# A nanobody against a mixed surface on thioredoxin

This site on thioredoxin posed a familiar chemical problem. Leucines, isoleucines and a tyrosine lay close to glutamates and lysines. Covering a nonpolar side chain releases water and is usually favorable, whereas stripping water from a charge is costly unless a partner takes its place. Any binder here had to deal with both kinds of surface at once.

The target sequence was: MSDKIIHLTDDSFDTDVLKADGAILVDFWAEWCGPCKMIAPILDEIADEYQGKLTVAKLNIDQNPGTAPKYGIRGIPTLLLFKTVKWRQPKWVHCLKVS

The starting nanobody (VHH) was: ELQLVESGGGLVQAGGSLTVSCAASGFSYIVLDMGWSRQAPGKERELVAGIIVEVEIEYADTVKGRFTISRDNAKNTLYLQMNSLKPEDTAMYYCARDVISLPPPPSRYLYWGQGTQVTVSG

Structure prediction before any mutation:
Amino acid sequence: MSDKIIHLTDDSFDTDVLKADGAILVDFWAEWCGPCKMIAPILDEIADEYQGKLTVAKLNIDQNPGTAPKYGIRGIPTLLLFKTVKWRQPKWVHCLKVS
Amino acid sequence: ELQLVESGGGLVQAGGSLTVSCAASGFSYIVLDMGWSRQAPGKERELVAGIIVEVEIEYADTVKGRFTISRDNAKNTLYLQMNSLKPEDTAMYYCARDVISLPPPPSRYLYWGQGTQVTVSG
């Protein structure tokens, strides 16, 4: 259950979140943050329930101080939902015409 | 607190079309799912259409090809376009959001609107 959560670093964030296919829920946390620990069991349940549909990831802001400022994060816990769209060969172009 | 307000229901003849809307307002939440359910008199509430984690769209088999879910993020509004309506589609239509609330204590909630009535006469 909890082993389904990706543990991010500043170096892995681009690959694992920004360039990943699909939806990624990122938890910005730290060891000193009591409310962050209260969110952890909720995230564990979501990671299991949404397997294959949503990836849950965590970034420790003390060990990885470079990412949170890029998103204007001023406090923790903060959860951000990232949805990335990769370039794809058109497979069902007619689905895209509805937009 | 997240508030959901449905609108656009009404009386329509069989074979007709109708669009219902759901405007969301309130505090910032992380939205996991959003969608439409319906409840006819004497029946259980059933899922009609959903957007899962902002990317995956699902429909009940009974409405596939006739109903289209969509959203406008700028207006924070969810839509359900209903075409080729049948008397069996008569129900109270509810929008819903499955969310994570961040104010301590962090919690997961399923919010519902008050509903909008759709009546299809044959």

All structures and outcomes described here were predicted by computer, and none was measured in an experiment. Residues are numbered sequentially along each chain, not by an antibody scheme. Each round applied a few edits to the running best within its three binding loops, CDR1, CDR2 and CDR3. The first running best was the starting design, which could not be placed on the target with confidence.

## CDR2 and its neighboring loops

Round 1 tried V53Y/L102F, and computed binding went down. Both edits replaced aliphatic binder side chains with larger aromatic ones. Neither design had a reliable pose, so contacts could not explain the drop, and the starting design remained the running best.

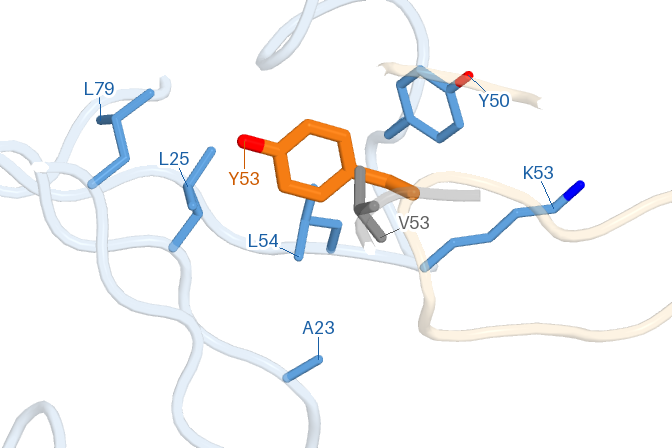
V53Y is shown with the old side chain in gray, the new one in orange and target residues, including Tyr50, Lys53 and Leu54, in blue. The close-ups each come from a single predicted structure, whose polar contacts are dashed; a bond that most other predictions lack is treated as absent in the text.

With E54D/V55G in round 2, computed binding went up, and the pair was carried forward. A credible pose emerged in which binder Asp54 lay against target Lys53, while binder Gly55 made no lasting contact. A shorter acid beside a flexible glycine may have let CDR2 settle near the lysine, but neither edit was tested alone.

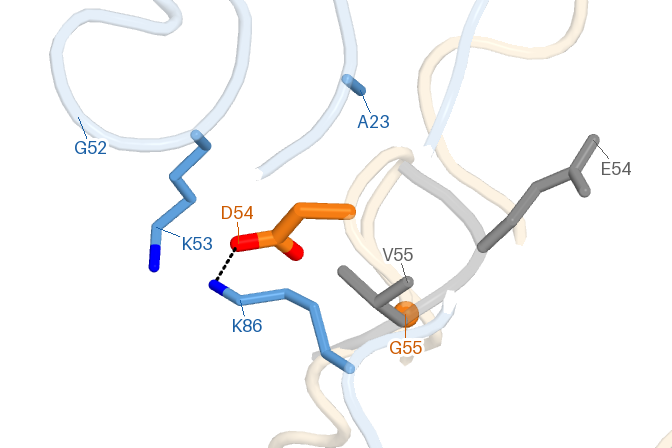
E54D/V55G is shown near target Gly52 and Lys53, with the old binder laid onto the new pose.

## CDR1 and the margins of the interface

Round 3, I30V/L110T, left computed binding about level, so it was not adopted. Binder Ile30 had rested on target Leu25, Leu79 and Leu81. Valine kept the first two and reached target Val98 in place of Leu81, while binder position 110 stayed out of contact. Elsewhere, binder Asp33 and Val53 replaced Ile52 against target Tyr50, and binder Pro106 met target Met38. The leucine patch on the target's strands seemed to accept either branched side chain.

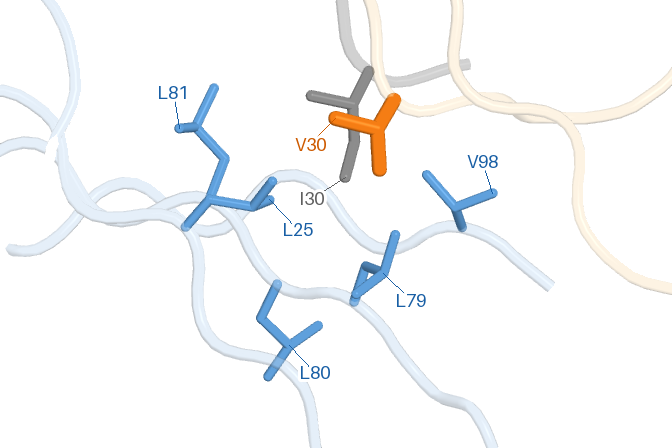
I30V is shown with target Leu25, Leu79, Leu81 and Val98.

S28N/P104L/L110T, in round 4, was expected to leave affinity much as it was, and the running best stood. Binder Leu104 reached target Pro35, which the old proline had not, while binder positions 28 and 110 made no steady contact. Target Tyr50 again exchanged binder Ile52 for Asp33 and Val53. An added nonpolar contact did not automatically make a better design.

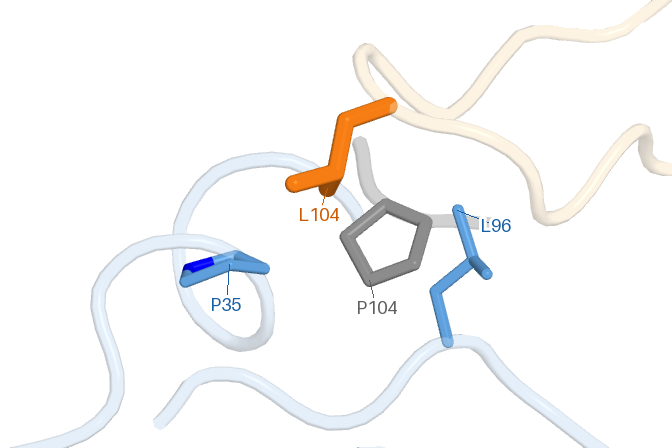
P104L is shown near target Pro35 and Leu96, with the old binder superimposed on the new pose.

Round 5 combined I30V/I52E, and computed binding went down. Binder Ile52 had leaned on target Tyr50 and Lys53, and binder Ile30 on the leucine patch, but the variant had no dependable pose and was dropped. Because I30V had been tolerated in round 3, the likelier cause was the glutamate, which put a charge where a nonpolar group had met a ring.

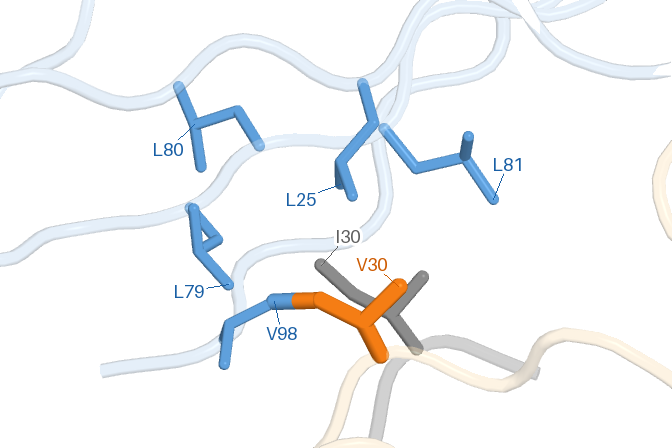
I30V is shown among target Leu25, Leu79, Leu80, Leu81 and Val98.

## CDR3 and the target helix

In round 6, S28N/D98K/P103S was expected to enhance affinity, and all three edits joined the running best. Binder Asp98 had sat close to target Glu49, acid beside acid, whereas the new lysine only grazed target Glu49 and Tyr50. Binder Asn28 now brushed target Val98 and Ser99, and binder position 103 remained free. The rearrangement around target Tyr50 recurred, as did the contact between binder Pro106 and target Met38, but both had appeared in round 3 without benefit. Relief of charge repulsion was a plausible explanation, although D98K was not isolated.

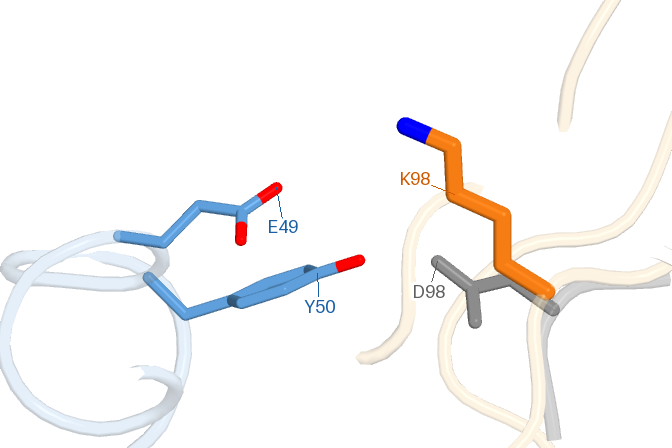
D98K is shown beside target Glu49 and Tyr50.

Round 7 made I100V/S107I, and computed binding fell sharply. Binder position 100 still pressed on target Ile46, position 107 still skimmed target Ile42, and binder Lys98 even gained a salt bridge to target Glu49. The contacts did not account for so large a loss. Neither edit was kept.

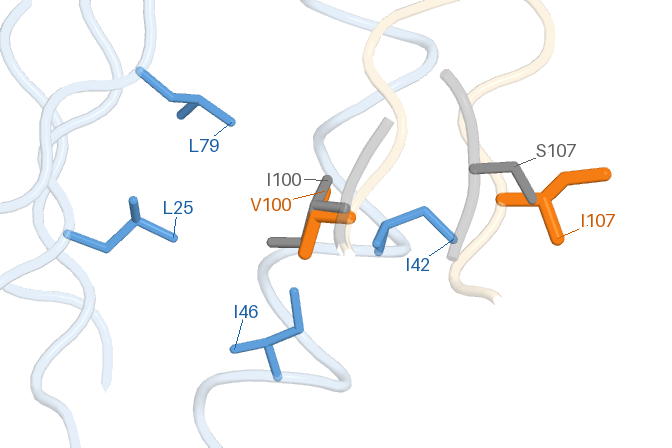
I100V/S107I is shown with target Leu25, Ile42, Ile46 and Leu79.

N28G/R108S followed in round 8 and was expected to reduce affinity, so the running best held. Binder Arg108 had done two jobs, lying across target Ile42 and Ile46 and forming salt bridges with target Glu45 and Glu49. Arginine suits such a helix because it carries a positive tip on a long hydrocarbon stem. Serine did neither job, which probably mattered more than binder Gly28 losing a faint touch on target Ser99. New contacts from binder Lys98 to target Glu49 and from binder Leu102 to target Ile39 did not compensate.

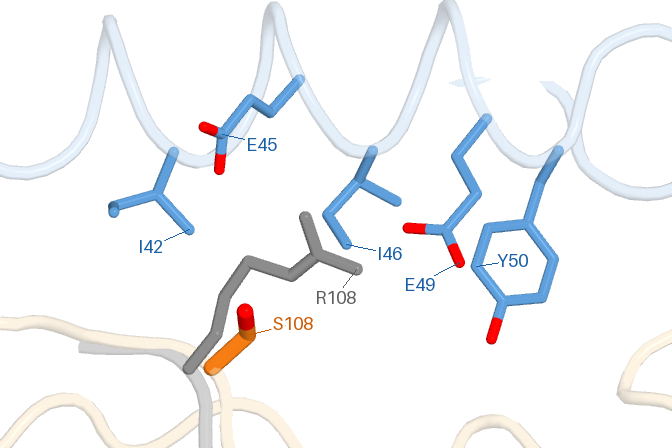
R108S is shown with target Ile42, Glu45, Ile46 and Glu49.

Round 9 tested V53I/R108L, which sent computed binding far down and was discarded. Binder Leu108 still covered target Ile42 and Ile46 but could not pair with the glutamates. Binder Ile53 kept the valine's contacts with target Leu54 and Leu81, yet gave up target Tyr50 to binder Ile52. Binder Lys98 again bridged to target Glu49. Both the missing arginine charge and the extra bulk at position 53 may have contributed.

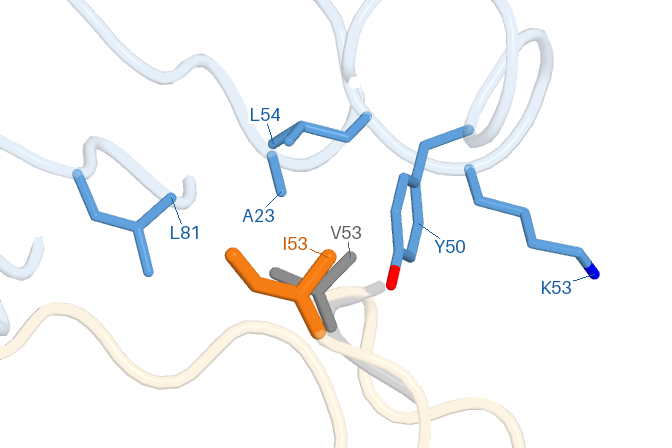
V53I is shown with target Tyr50, Lys53, Leu54 and Leu81.

## Around target Ile46 and Tyr50

In round 10, D33E/I100E was expected to reduce affinity greatly. Binder Asp33 had sat against target Tyr50 and hydrogen-bonded to it, and binder Ile100 had covered target Ile46. The variant could not be placed reliably and was set aside. Lengthening the acid may have spoiled the hydrogen bond, while Glu100 would have brought a negative charge onto a nonpolar spot on an already acidic helix.

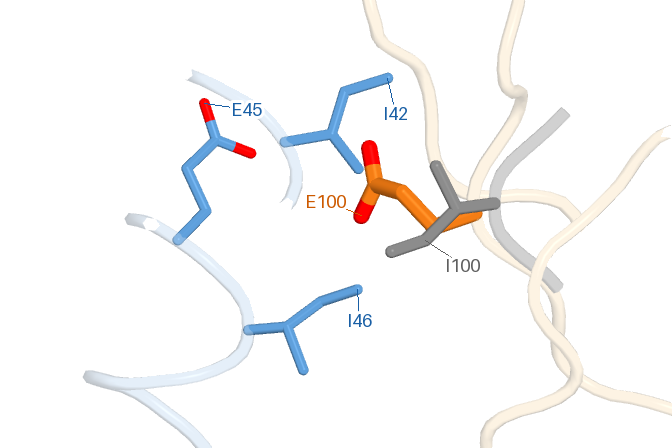
I100E is shown near target Ile42, Glu45 and Ile46, with the old binder overlaid on the new pose.

Y29L/V53D came in round 11, and computed binding dropped steeply, leaving the running best in place. No convincing pose remained. Binder Tyr29 had made no steady contact, whereas binder Val53 had nestled among target Tyr50, Leu54 and Leu81. The cost of burying an aspartate there was the more obvious suspect, though the binder's tyrosine could have helped to shape CDR1.

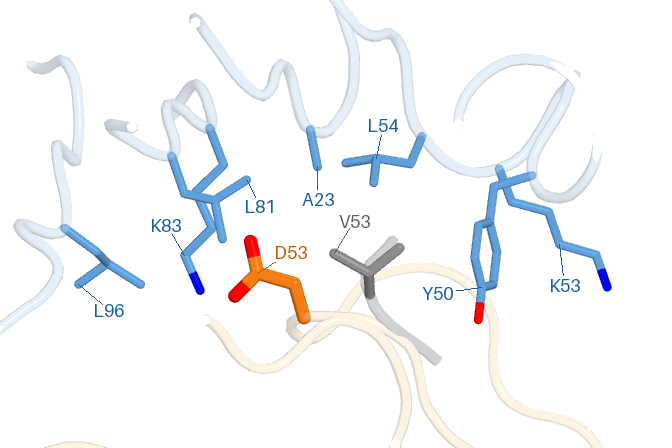
V53D is shown with target Tyr50, Lys53, Leu54, Leu81 and Lys83.

Round 12 introduced V31E/R108H, and computed binding went down. Binder position 31 grazed target Leu81 before and after. Binder His108 kept target Ile42 and Ile46 but lost the salt bridges, as one would expect of a shorter, mostly neutral side chain. Binder Val53, Lys98 and Leu102 gained contacts with target Lys53, Glu49 and Ile39, respectively, without rescuing the variant, which was not retained.

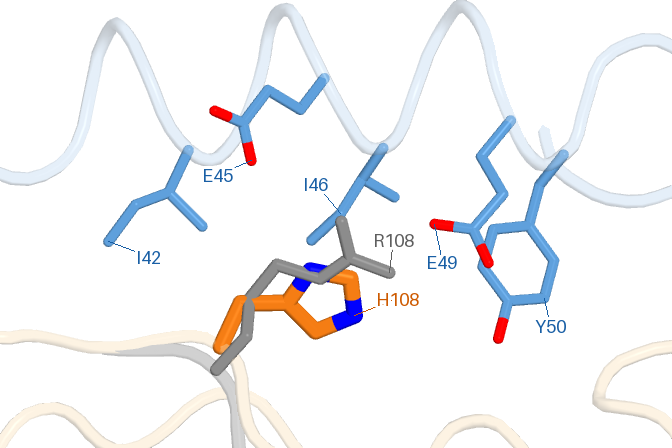
R108H is shown beside target Ile42, Glu45, Ile46 and Glu49.

For L32V/R108Q in round 13, a large reduction in affinity was expected, and the running best was unchanged. The pose became uncertain. Binder Leu32 had spanned target Ile46 and Tyr50, and valine may have been too short to do so, while glutamine lacked arginine's charge. Even serine at position 108 had left a defined pose, which suggested that L32V added to the damage.

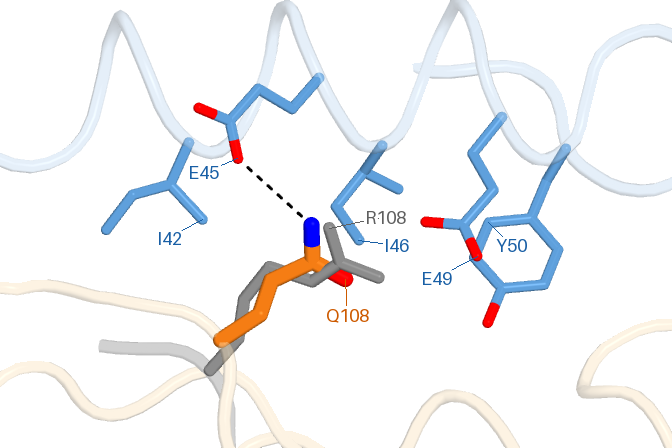
R108Q is shown with target Ile42, Glu45, Ile46, Glu49 and Tyr50.

## The target strands and their surroundings

Round 14 tried I100W/L102V, and computed binding plunged. Binder Ile100 had met target Ile46, and binder Leu102 had lain on target Leu79 and Val98. The variant had no trustworthy pose and was rejected. Tryptophan may have crowded the helix, or valine may have fallen short of the strand.

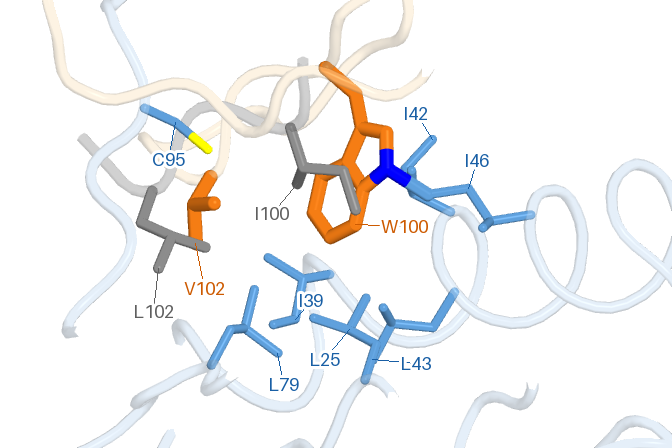
I100W/L102V is shown with target Ile39, Ile42, Leu43, Ile46 and Leu79.

Y29F/I52E/V53M, in round 15, was expected to reduce affinity severely and went no further. Binder Ile52 had rested on target Lys53, and binder Val53 on target Tyr50, Leu54 and Leu81, while binder Tyr29 had no steady partner. Glutamate might have seemed a natural match for the lysine, but the pose dissolved, as it had with I52E in round 5. Methionine may also have been too long for the valine's niche.

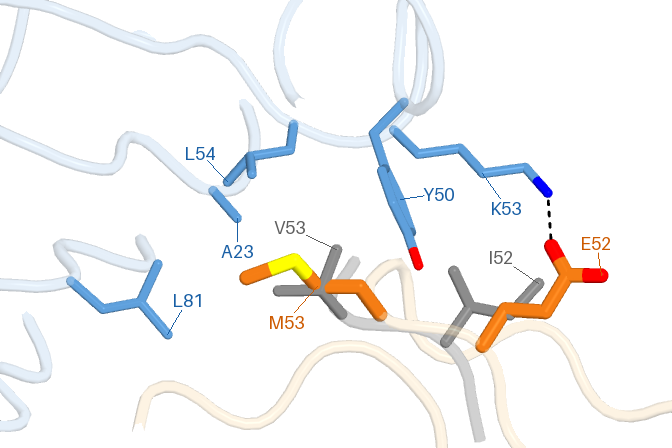
I52E/V53M is shown near target Tyr50, Lys53, Leu54 and Leu81.

Round 16 brought Y29W/I30Y/S107W, and computed binding went down by a wide margin. Binder Ile30 had been seated on target Leu79, binder Ser107 had just reached target Ile42, and binder Tyr29 had been free. With bulky rings at all three positions, no reliable pose was found, perhaps because the loops no longer fitted the surface. The running best stayed.

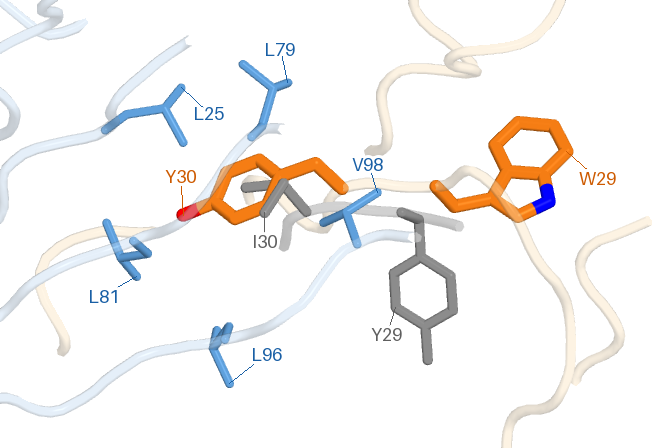
Y29W/I30Y is shown with target Leu25, Leu79, Leu81 and Val98.

Round 17 brought I30V/Y109K, and computed binding went up, making this the running best. Binder Val30 held target Leu79 as isoleucine had, and binder Ile100 now reached that leucine too. Binder position 109 had no steady contact before or after. Since I30V had brought no gain in its earlier pairings, the lysine may have helped, by adjusting CDR3 or through distant attraction to the acidic helix. The contacts did not settle this.

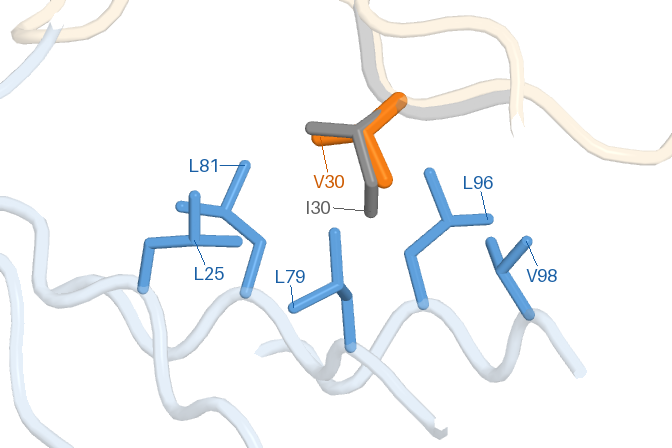
I30V is shown beside target Leu25, Leu79, Leu81, Leu96 and Val98.

In round 18, V30N/I52R/S107I was expected to reduce affinity greatly and was not carried forward. Binder Asn30 only skimmed target Leu25, Leu79 and Leu81, where valine had sat firmly on Leu79. Binder Arg52 still lay against target Lys53, now placing positive charges side by side, and binder position 107 still grazed target Ile42. Binder Leu102 lost target Val98, while binder Lys98 bridged to target Glu49. A polar amide on the leucines and repulsion at the lysine were both plausible costs.

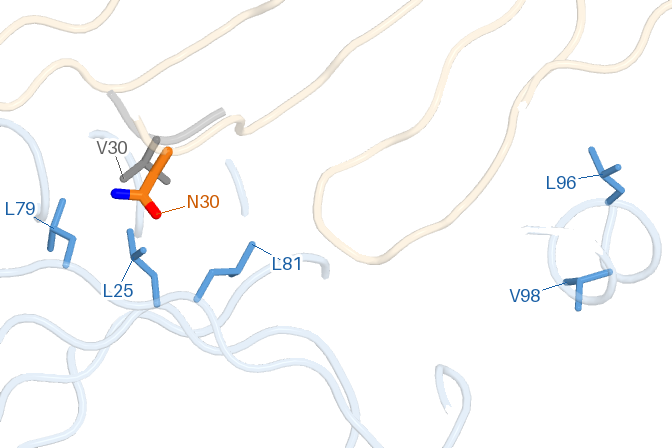
V30N is shown with target Leu25, Leu79 and Leu81.

## The interface as a whole

The best design overall came from round 17 and carried S28N/I30V/E54D/V55G/D98K/P103S/Y109K. Its computed binding was far better than that of the starting design, although its interface was predicted with only moderate confidence.

Its sequence was: ELQLVESGGGLVQAGGSLTVSCAASGFNYVVLDMGWSRQAPGKERELVAGIIVDGEIEYADTVKGRFTISRDNAKNTLYLQMNSLKPEDTAMYYCARKVISLSPPPSRKLYWGQGTQVTVSG

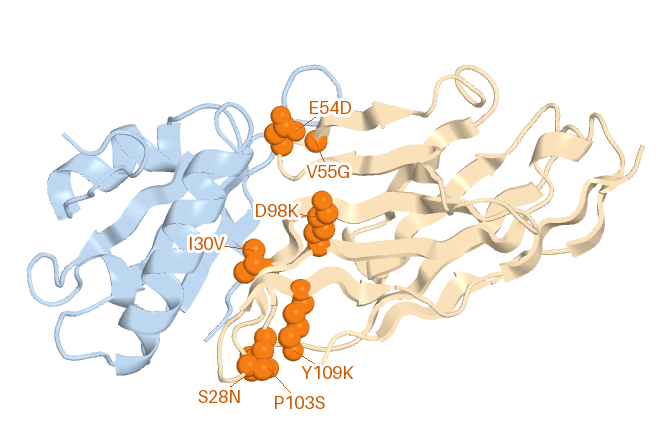
The whole final complex is shown with the target in pale blue, the binder in pale orange and the side chains that differ from the start as orange spheres.

The predictions favored a center of modestly sized aliphatic side chains. Binder Val30 and Leu102 covered target Leu79, binder Leu32 and Ile100 covered target Ile46, and binder Pro106 lay on target Met38 and Ile39. Binder Val53 fitted among target Tyr50, Leu54 and Leu81, and every variant that replaced it fared worse.

Around that center, they favored matched polar groups. Binder Asp33 hydrogen-bonded to target Tyr50. Binder Ile52 and Asp54 lay against target Lys53, which formed a salt bridge with binder Glu56. At binder position 108 they preferred arginine, the only residue tried there that engaged both the helix's isoleucines and its glutamates. Both accepted rounds that touched CDR3 made it more positive, although a salt bridge from binder Lys98 appeared only in variants that fared worse. One like-charge pairing, binder framework Arg71 near target Lys83, remained unexplored.

Because edits came in groups, these preferences were inferences. Taken together, the predictions favored keeping binder Arg108 and the compact nonpolar residues, while avoiding polar or charged replacements at binder positions 30, 52, 53 and 100, large aromatic rings in place of the aliphatic contacts, and like charges beside target Glu49 or Lys53.